The target was the tail fiber assembly protein of Escherichia coli: MVDSVFSPTENAFYLVALKYDYLTAGTWPSDGINIDAEDALVFMGNAPEGKMRGIGDDGLPCWVDLPSPTHKEQLAAADS

The starting binder was an antibody Fv, numbered sequentially along each chain: VH: DVQLQESGPSLVKPSQTLSLTCSVTGDSVSRGYWSWIRKFPGNRLEYMGFVTEQGIALYNPSLKSRISITRDTSKNQYYLDLNSVTTEDTATYYCANFLPEYWGQGTLVTVSA VL: DIVLTQSPATLSVTPGNSVSLSCRASQSISKLLHWYQQKSHESPRLLIKYASELFSGIPSRFSGSGSGTDFTLSINSVETEDFGMYFCQQFYDFILTFGGGTKLEIK

Predicted structure:
């Protein structure tokens, strides 16, 4: 079974098979939580259309709507 | 809509390094997992490996010390290097996202003297 | 490595008839299996996610079932554009593997 931890702070999965490499690089997360392996694979994969991975109220991954552009971002995108 | 496109040489000599580039549009290579897959003559598919969200790669053990998958987030590209090739490495090489849902068009690489 | 054995290797069918393609895993992989189609001169295309979820844009005549070790891809009323190779693929562990494929051809 694919084995990983999820870091709510980084909003990212870290593979246990690579733990030694992460520890050597100093990047293994201190806030990693275990998630059911099938759920982890879902959220490691591609987000559904119009969605992105976010952090639920319980600290677990969830799908959230892509953010709408802010007024400032809309003005920047309109520049040629 | 995510698009992936392979580029690189179509002919490589035995003992050389096969080097391919995957250019990604519609998503950031710095997020998610990005893989290389190849199809041999006779329709056998082999998952070669992938680069993780943190830029560390995990490889199929059958390819061991011969393979390297790296990325350049500023160019939104990731790469395959396969060292010490033989004629048995002749295949169509695909870049793809994790699991995968999106595939590049594939590039045939022939290893021949 | 987890071995996926697909059968039959070749399946001949008259358009309009229904078919089922088998994929058997060497160990339980839960539902962590995808089905792909690859036509001549094209890239593989994802058909079914997680053994049974129809991928976006795939015709409803395709369906998948199974869990554990035995998986089936079904095509109801085969159309001429369905001929080609079909592969199963597991992602239960990081050494992802594909089945050997089933060739679907016109009878």
């Amino acid at each position: 079974m694919v084995d990983s931890v999820f870091s709510p702070t980084e909003n990212a999965f870290y593979l246990v098979a690579l733990k030694y490499d992460y520890l050597t690089a100093g990047t293994w997360p201190s806030d990693g939580i275990n998630i059911d392996a099938e759920d982890a694979l879902v959220f490691m994969g591609n987000a559904p259309e119009g969605k992105m991975r976010g952090i639920g109220d319980d600290g677990l991954p969830c799908w959230v709507d892509l953010p709408s552009p802010t007024h400032k971002e809309q003005l920047a995108a309109a520049d040629s | 809509d995510v698009q992936l496109q392979e580029s690189g040489p179509s002919l490589v000599k035995p003992s050389q390094t096969l080097s391919l580039t995957c250019s990604v549009t519609g998503d950031s290579v710095s997020r998610g997992y990005w893989s290389w897959i190849r199809k041999f003559p006779g329709n056998r598919l082999e998952y070669m490996g992938f680069v993780t969200e943190q830029g560390i790669a995990l490889y199929n053990p059958s390819l061991k010390s011969r393979i390297s998958i790296t990325r350049d987030t500023s160019k939104n590209q990731y790469y395959l290097d396969l060292n010490s090739v033989t004629t048995e490495d002749t295949a169509t090489y695909y870049c793809a996202n994790f699991l995968p849902e999106y595939w590049g068009q594939g590039t045939l690489v022939t290893v021949s003297a | 490595d987890i071995v996926l054995t697909q059968s039959p290797a070749t399946l001949s069918v008259t358009p309009g008839n229904s078919v089922s393609l088998s994929c058997r895993a060497s160990q339980s992989i839960s539902k962590l299996l995808h089905w792909y189609q690859q036509k001549s001169h094209e890239s593989p295309r994802l058909l079914i996610k997680y053994a049974s979820e129809l991928f976006s844009g795939i015709p409803s005549r395709f369906s998948g079932s199974g869990s554990g070790t035995d998986f089936t891809l079904s095509i109801n009323s085969v159309e001429t554009e369905d001929f080609g190779m079909y592969f199963c693929q597991q992602f239960y562990d990081f050494i992802l593997t594909f089945g050997g494929g089933t060739k679907l051809e016109i009878k």

All structures and outcomes below were predicted by computation, and none was measured in an experiment.

Trial 1 combined heavy-chain L99F + light-chain S30Y. The leucine had grazed target L41 and G45, and the serine had hydrogen-bonded to target E38. Predicted binding was reduced, and the starting design remained the reference, the running best on which each trial was built. The phenylalanine pressed closer to target L41 and G45, but the tyrosine found no stable partner. Heavy-chain F98 and E101 and light-chain Y50 lost contact with target M44, N46 and V42, respectively, suggesting that the added bulk disturbed neighboring packing.

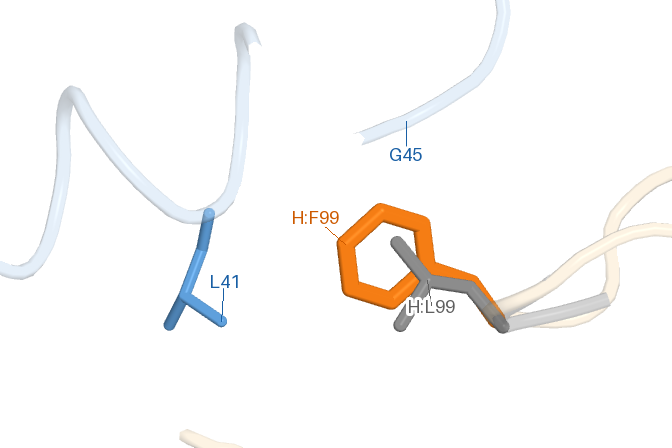
Heavy-chain L99F is shown beside target L41 and G45, with the old side chain gray, the new one orange and target residues blue. The close-ups each come from a single predicted structure, whose polar contacts are dashed; a bond that most other predictions lack is treated as absent in the text.

Trial 2 made heavy-chain G32S + Y33F in CDR-H1. The glycine had no regular contact, while the tyrosine lay against target M44 and hydrogen-bonded to the target F13 backbone. The pair improved predicted binding and became the reference. The serine lightly touched target M44 and N46, and the phenylalanine gave up the hydrogen bond but reached target L15 as well as M44. A ring without a hydroxyl may have suited these nonpolar neighbors better, although neither substitution was tested alone.

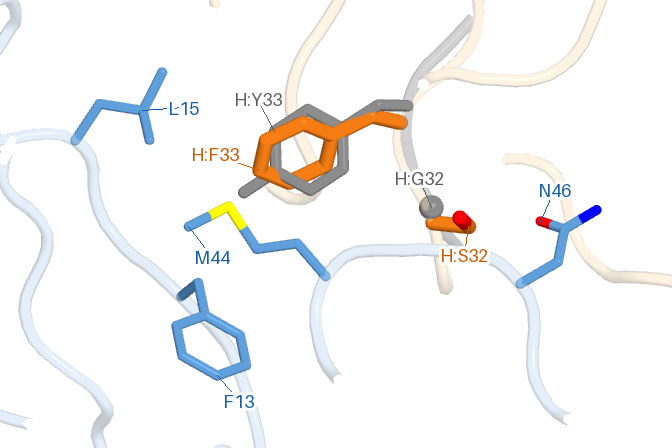
Heavy-chain G32S + Y33F are shown with target F13, L15, M44 and N46.

Trial 3 introduced heavy-chain T52Y + Q54I in CDR-H2. The threonine had rested on target L15. The glutamine had contacted target Y14 and Y22, hydrogen-bonding to the latter and to the target F13 backbone. Predicted binding was greatly reduced, and the pair was discarded. The isoleucine retained the packing but could form neither bond. The tyrosine bonded to the target F13 backbone, while heavy-chain E53 lost its own bond there and its contact with target A12. Crowding and lost polar pairing were both plausible causes.

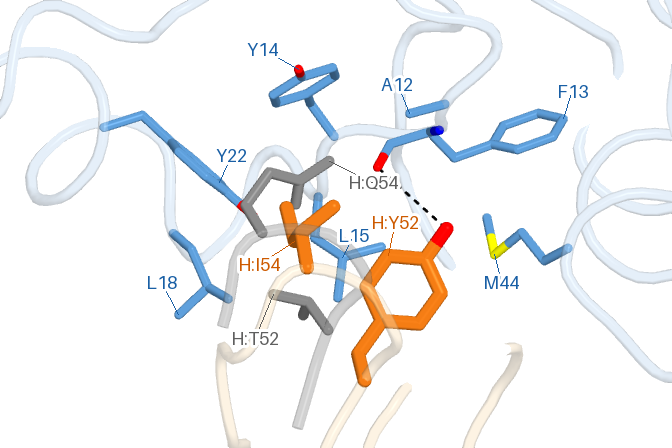
Heavy-chain T52Y + Q54I are shown among target residues including A12, F13, Y14, L15 and Y22.

Trial 4 paired heavy-chain R31K + light-chain F94I. The arginine had skimmed target M52 and R53, and the CDR-L3 phenylalanine had contacted target V2 and L15. With predicted binding essentially unchanged, the reference stayed. The lysine brushed only target R53, and the isoleucine kept only target V2, which suggested that the ring's reach to target L15 was dispensable.

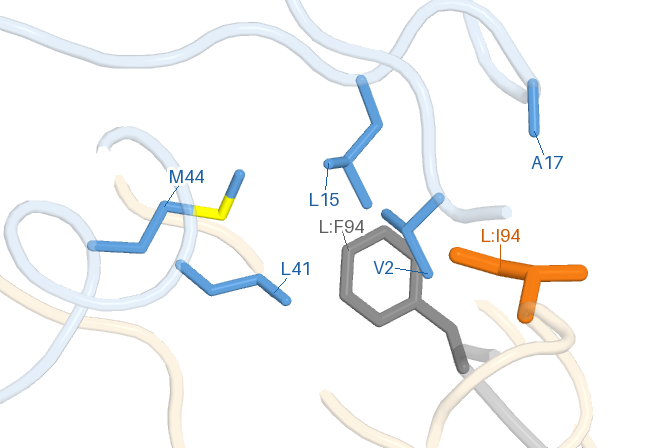
Light-chain F94I is shown with target V2, L15, A17, L41 and M44.

Trial 5 tested heavy-chain T52V + I56L. The threonine had touched target L15, and the isoleucine target L18, D21 and Y22. Predicted binding was improved, and both substitutions were carried forward. The valine spanned target L15 and L18, while the leucine kept target L18 and Y22 but left D21. Replacing a hydroxyl with a methyl at similar size probably suited the target's leucines, and withdrawing a nonpolar group from an aspartate may also have helped.

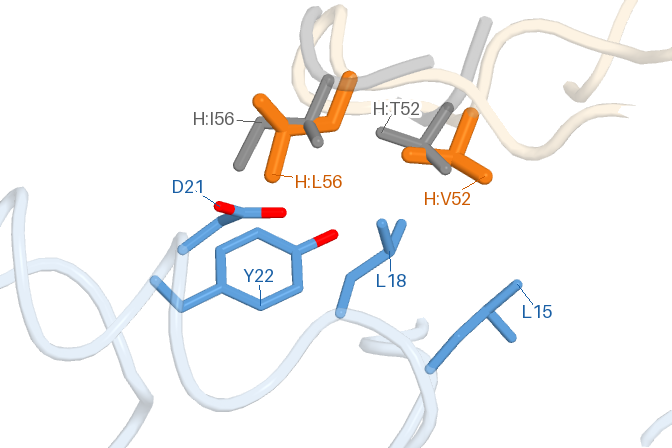
Heavy-chain T52V + I56L are shown with target L15, L18, D21 and Y22.

In trial 6, heavy-chain L58R + light-chain L32I replaced one leucine lying against target A17 and L18 and another against target E38 and L41. Predicted binding was about the same, and neither was kept. The arginine preserved both contacts, presumably through the nonpolar stem of its side chain, and the isoleucine shifted to target V2. Light-chain S30 lost its hydrogen bond to target E38, perhaps offset by a new one from light-chain Y92 to the target M1 backbone.

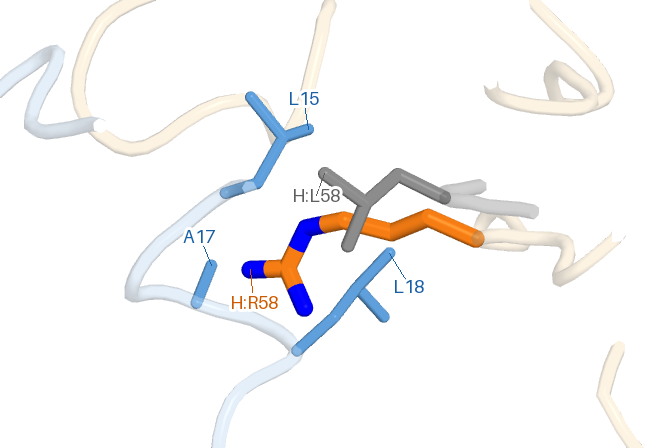
Heavy-chain L58R is shown with target L15, A17 and L18.

Trial 7 made heavy-chain F98Y + light-chain Y50F, where the original rings had contacted target M44 and V42, respectively. This left predicted binding effectively unchanged and the reference in place. The new CDR-H3 tyrosine covered target L41, M44 and G45, whereas the CDR-L2 phenylalanine only grazed target V42, and light-chain F94 parted from target V2 and L15. The gains and losses may have cancelled.

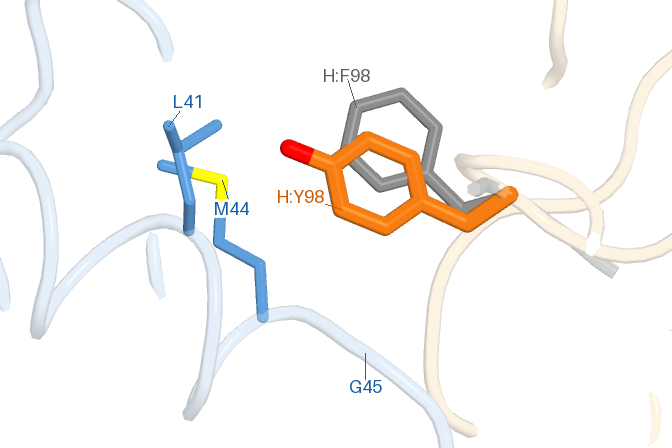
Heavy-chain F98Y is shown with target L41, M44 and G45.

Trial 8 introduced heavy-chain R31W + L56I. The arginine had been in marginal contact with target R53, and the leucine had sat against target L18 and Y22. No clear change in predicted binding followed, so the reference was retained. The tryptophan settled against target M52 and R53, the isoleucine kept the leucine's partners, and heavy-chain E53 lost its bond to the target F13 backbone. Tolerance of the restored isoleucine hinted that valine mattered more in trial 5, though the tryptophan could have masked a cost.

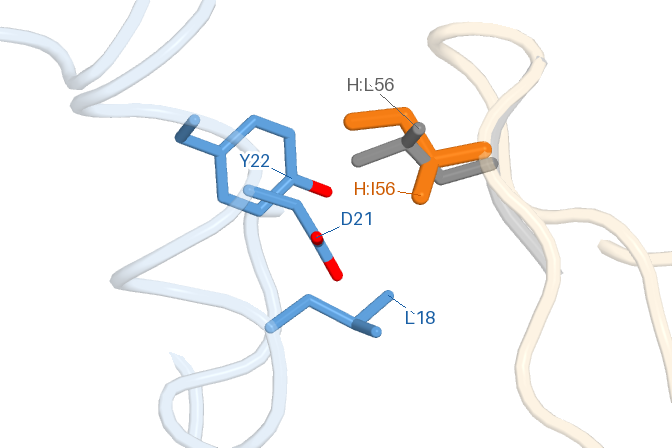
Heavy-chain L56I is shown with target L18, D21 and Y22.

Trial 9 tested heavy-chain S32I + E53Y. In the reference, the serine hydrogen-bonded to the target M44 backbone. The glutamate touched target A12, bonded to the target F13 backbone and formed a salt bridge with target R53. Predicted binding was roughly unchanged, and the pair was not adopted. The isoleucine brushed target G45 and N46. The tyrosine lay against target A12 and F13 and hydrogen-bonded to target R53 and the M44 backbone, possibly compensating for the lost interactions.

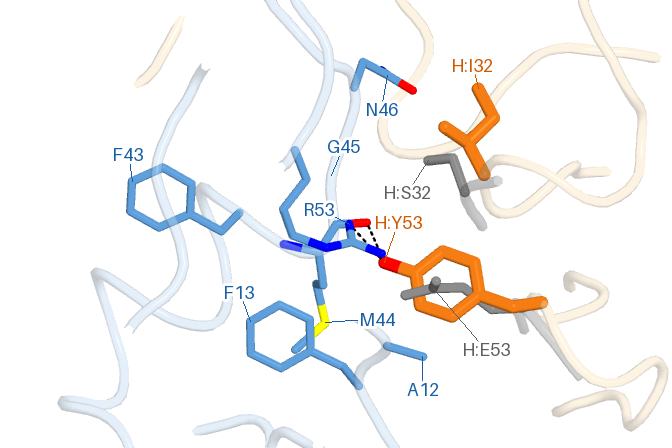
Heavy-chain S32I + E53Y are shown among target residues including A12, F13, M44 and R53.

Trial 10 combined heavy-chain S30T + light-chain F91L. The serine had no lasting target contact, and the CDR-L3 phenylalanine had leaned on target L41. Predicted binding improved, making this the reference. The threonine likewise had no partner, the leucine only just reached target L41, and light-chain F94 lost contact with target V2 and L15. These contacts did not explain the gain.

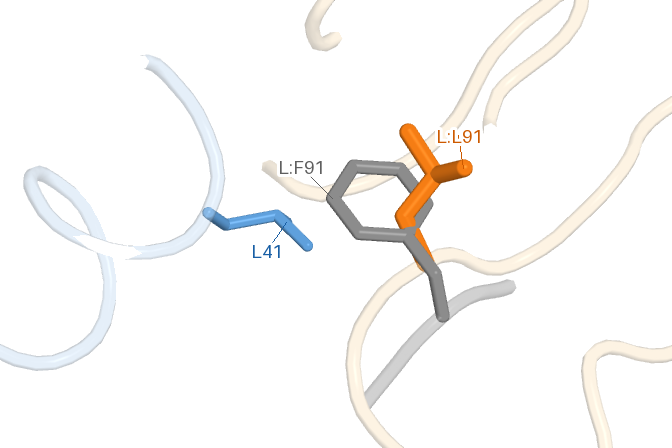
Light-chain F91L is shown beside target L41.

Trial 11 made heavy-chain L56A + L99P. The first leucine had contacted target L18 and Y22, and the second target L41. The substitutions reduced predicted binding and were dropped. The alanine no longer reached target Y22, the proline merely skimmed target L41 and G45, and heavy-chain F98 came away from target M44. Lost nonpolar packing was the likely cause, and proline may also have constrained CDR-H3.

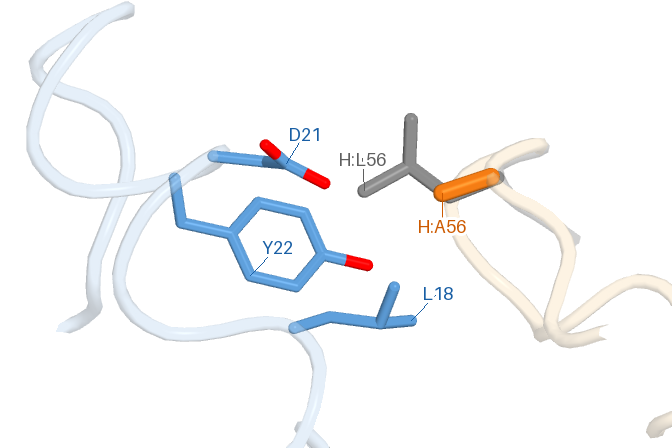
Heavy-chain L56A is shown with target L18, D21 and Y22.

In trial 12, heavy-chain F33W + F98R replaced two rings that met target M44, the first also touching target L15. Predicted binding was sharply reduced, and the reference stood. The tryptophan kept both partners and added target F13, but the arginine left target M44 and only grazed L41. Heavy-chain L99 also lost target L41. A charge beside this nonpolar surface was probably unfavorable, although the larger ring may have contributed.

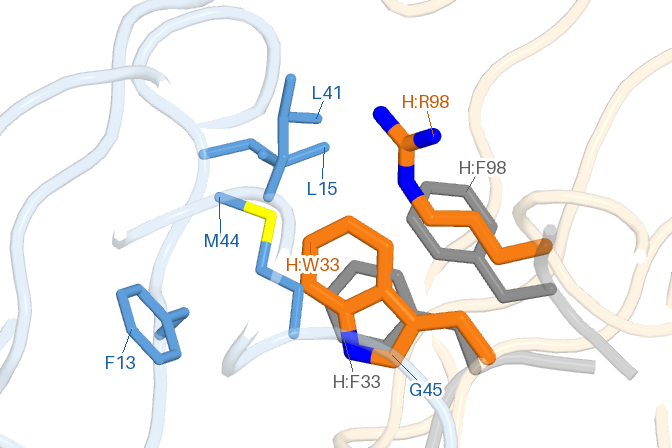
Heavy-chain F33W + F98R are shown with target F13, L15, L41, M44 and G45.

Trial 13 paired heavy-chain F98L + light-chain D93N. The phenylalanine had rested on target M44, and the aspartate had lightly touched target M1 and V2. Predicted binding remained comparable, and neither was carried forward. The leucine maintained contact with target M44, suggesting that an aromatic ring was not essential there, and the asparagine lay against target M1. The bond from light-chain S30 to target E38 again disappeared without a net penalty.

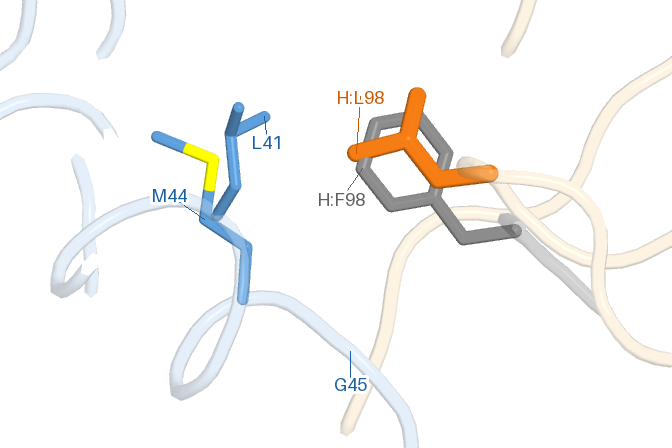
Heavy-chain F98L is shown with target L41, M44 and G45.

Trial 14 tested heavy-chain F98H + light-chain D93G, replacing the same ring on target M44 and aspartate near target M1 and V2. A large reduction in predicted binding ruled the pair out. The histidine contacted target M44 and G45 and hydrogen-bonded to the target L41 backbone, while the glycine stayed marginal. Heavy-chain E53 lost its contacts with target A12 and F13. Burying a more polar ring may have cost more than the new bond returned, or glycine may have loosened CDR-L3.

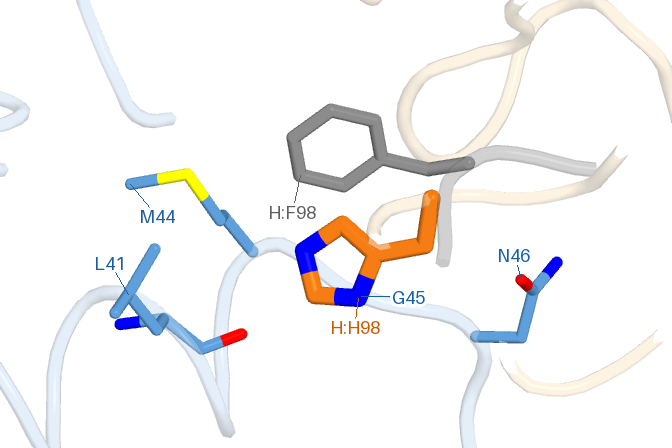
Heavy-chain F98H is shown with target L41, M44, G45 and N46.

Trial 15 introduced heavy-chain F33S + light-chain Y92K. The phenylalanine had bridged target L15 and M44, and the tyrosine had lain against target M1. Predicted binding was reduced, so the reference was kept. The serine scarcely reached target M44, and the lysine exchanged packing on target M1 for a hydrogen bond between backbones. Heavy-chain E53 again lost target A12 and F13. Removing both rings probably left too much nonpolar surface uncovered.

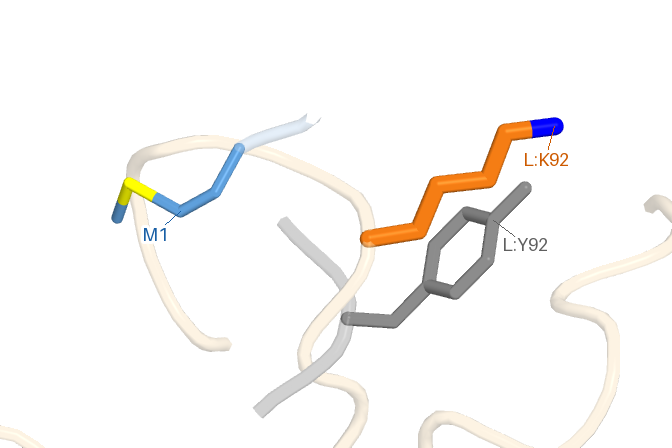
Light-chain Y92K is shown beside target M1.

Trial 16 combined heavy-chain F98A + light-chain S30G. The phenylalanine had contacted target M44, and the serine had hydrogen-bonded to target E38. Predicted binding was strongly reduced, and both were rejected. The alanine only brushed target N46, the glycine had no stable contact, and heavy-chain L99 and E53 lost their packing against target L41 and A12, respectively. Since the serine's bond had been expendable in trials 6 and 13, the missing ring seemed the likelier cause, though it was not isolated.

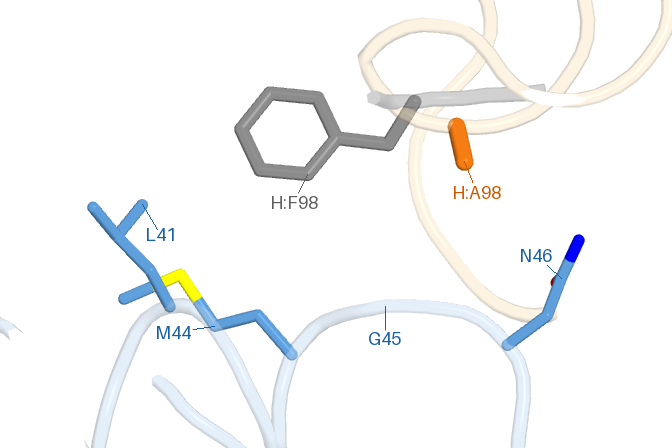
Heavy-chain F98A is shown with target L41, M44, G45 and N46.

Trial 17 made heavy-chain N97R + L99R in CDR-H3. The asparagine had touched and hydrogen-bonded to target N46, and the leucine had sat against target L41. The pair greatly reduced predicted binding and was not retained. Both arginines preserved those contacts, and the second added a bond to the target L41 backbone, but light-chain S30 and L32 lost target E38. Stripping water from two closely spaced positive charges may have outweighed the added bond.

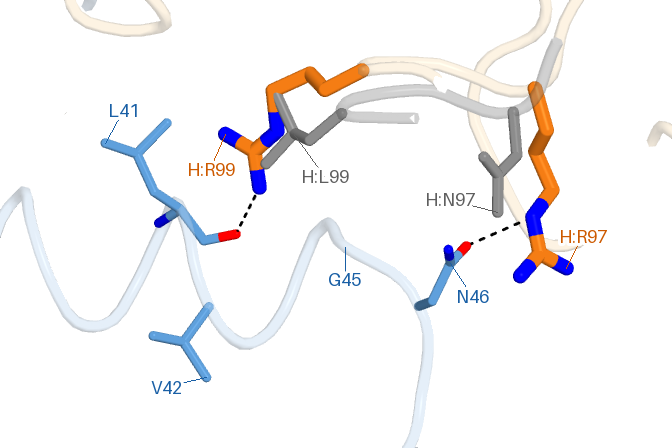
Heavy-chain N97R + L99R are shown with target L41, V42, G45 and N46.

The best design was the reference from trial 10, carrying heavy-chain S30T + G32S + Y33F + T52V + I56L and light-chain F91L. Its predicted binding was greatly improved over the start, and its interface was modelled with confidence.

Its sequence was: VH: DVQLQESGPSLVKPSQTLSLTCSVTGDSVTRSFWSWIRKFPGNRLEYMGFVVEQGLALYNPSLKSRISITRDTSKNQYYLDLNSVTTEDTATYYCANFLPEYWGQGTLVTVSA VL: DIVLTQSPATLSVTPGNSVSLSCRASQSISKLLHWYQQKSHESPRLLIKYASELFSGIPSRFSGSGSGTDFTLSINSVETEDFGMYFCQQLYDFILTFGGGTKLEIK

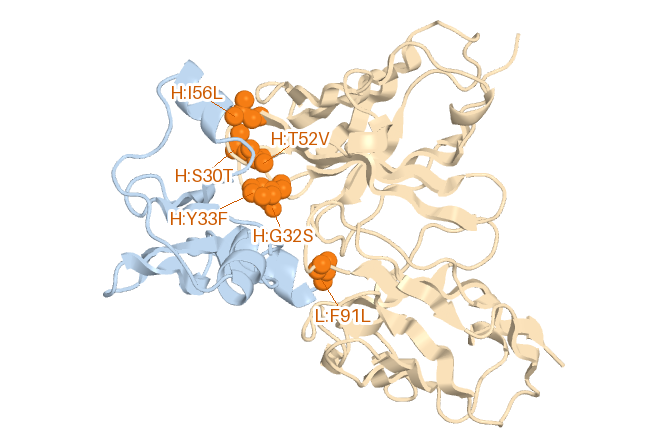
The final complex is shown with the target pale blue, the binder pale orange and side chains that differ from the start as orange spheres.

Overall, the predictions favored well-fitted nonpolar side chains over two target patches, with the caveat that substitutions were always tested in pairs. Target L15, L18 and Y22 were covered by heavy-chain F50, a compact valine at heavy-chain 52, leucine or isoleucine at 56, and a side chain with a nonpolar stem at 58. Target L41 and M44 were best served by heavy-chain L99 and by phenylalanine, tyrosine or leucine at heavy-chain 98. Heavy-chain F33 linked the patches.

Around this core, the favored design kept polar partners: heavy-chain Q54 for the target F13 backbone and Y22, heavy-chain N97 for target N46, and heavy-chain E53, where tyrosine was also tolerated, for target R53. Light-chain L32, Y50 and Y92 added packing around target M1, E38, L41 and V42, and conservative light-chain changes were generally accepted.

The predictions disfavored designs that placed arginine at heavy-chain 97 to 99, histidine at 98 or proline at 99. They also disfavored those that enlarged heavy-chain 33, 52 or 99, cut 33, 56 or 98 down to a small residue, or removed the amide at 54. Added contacts or hydrogen bonds alone did not reliably signal improved predicted binding.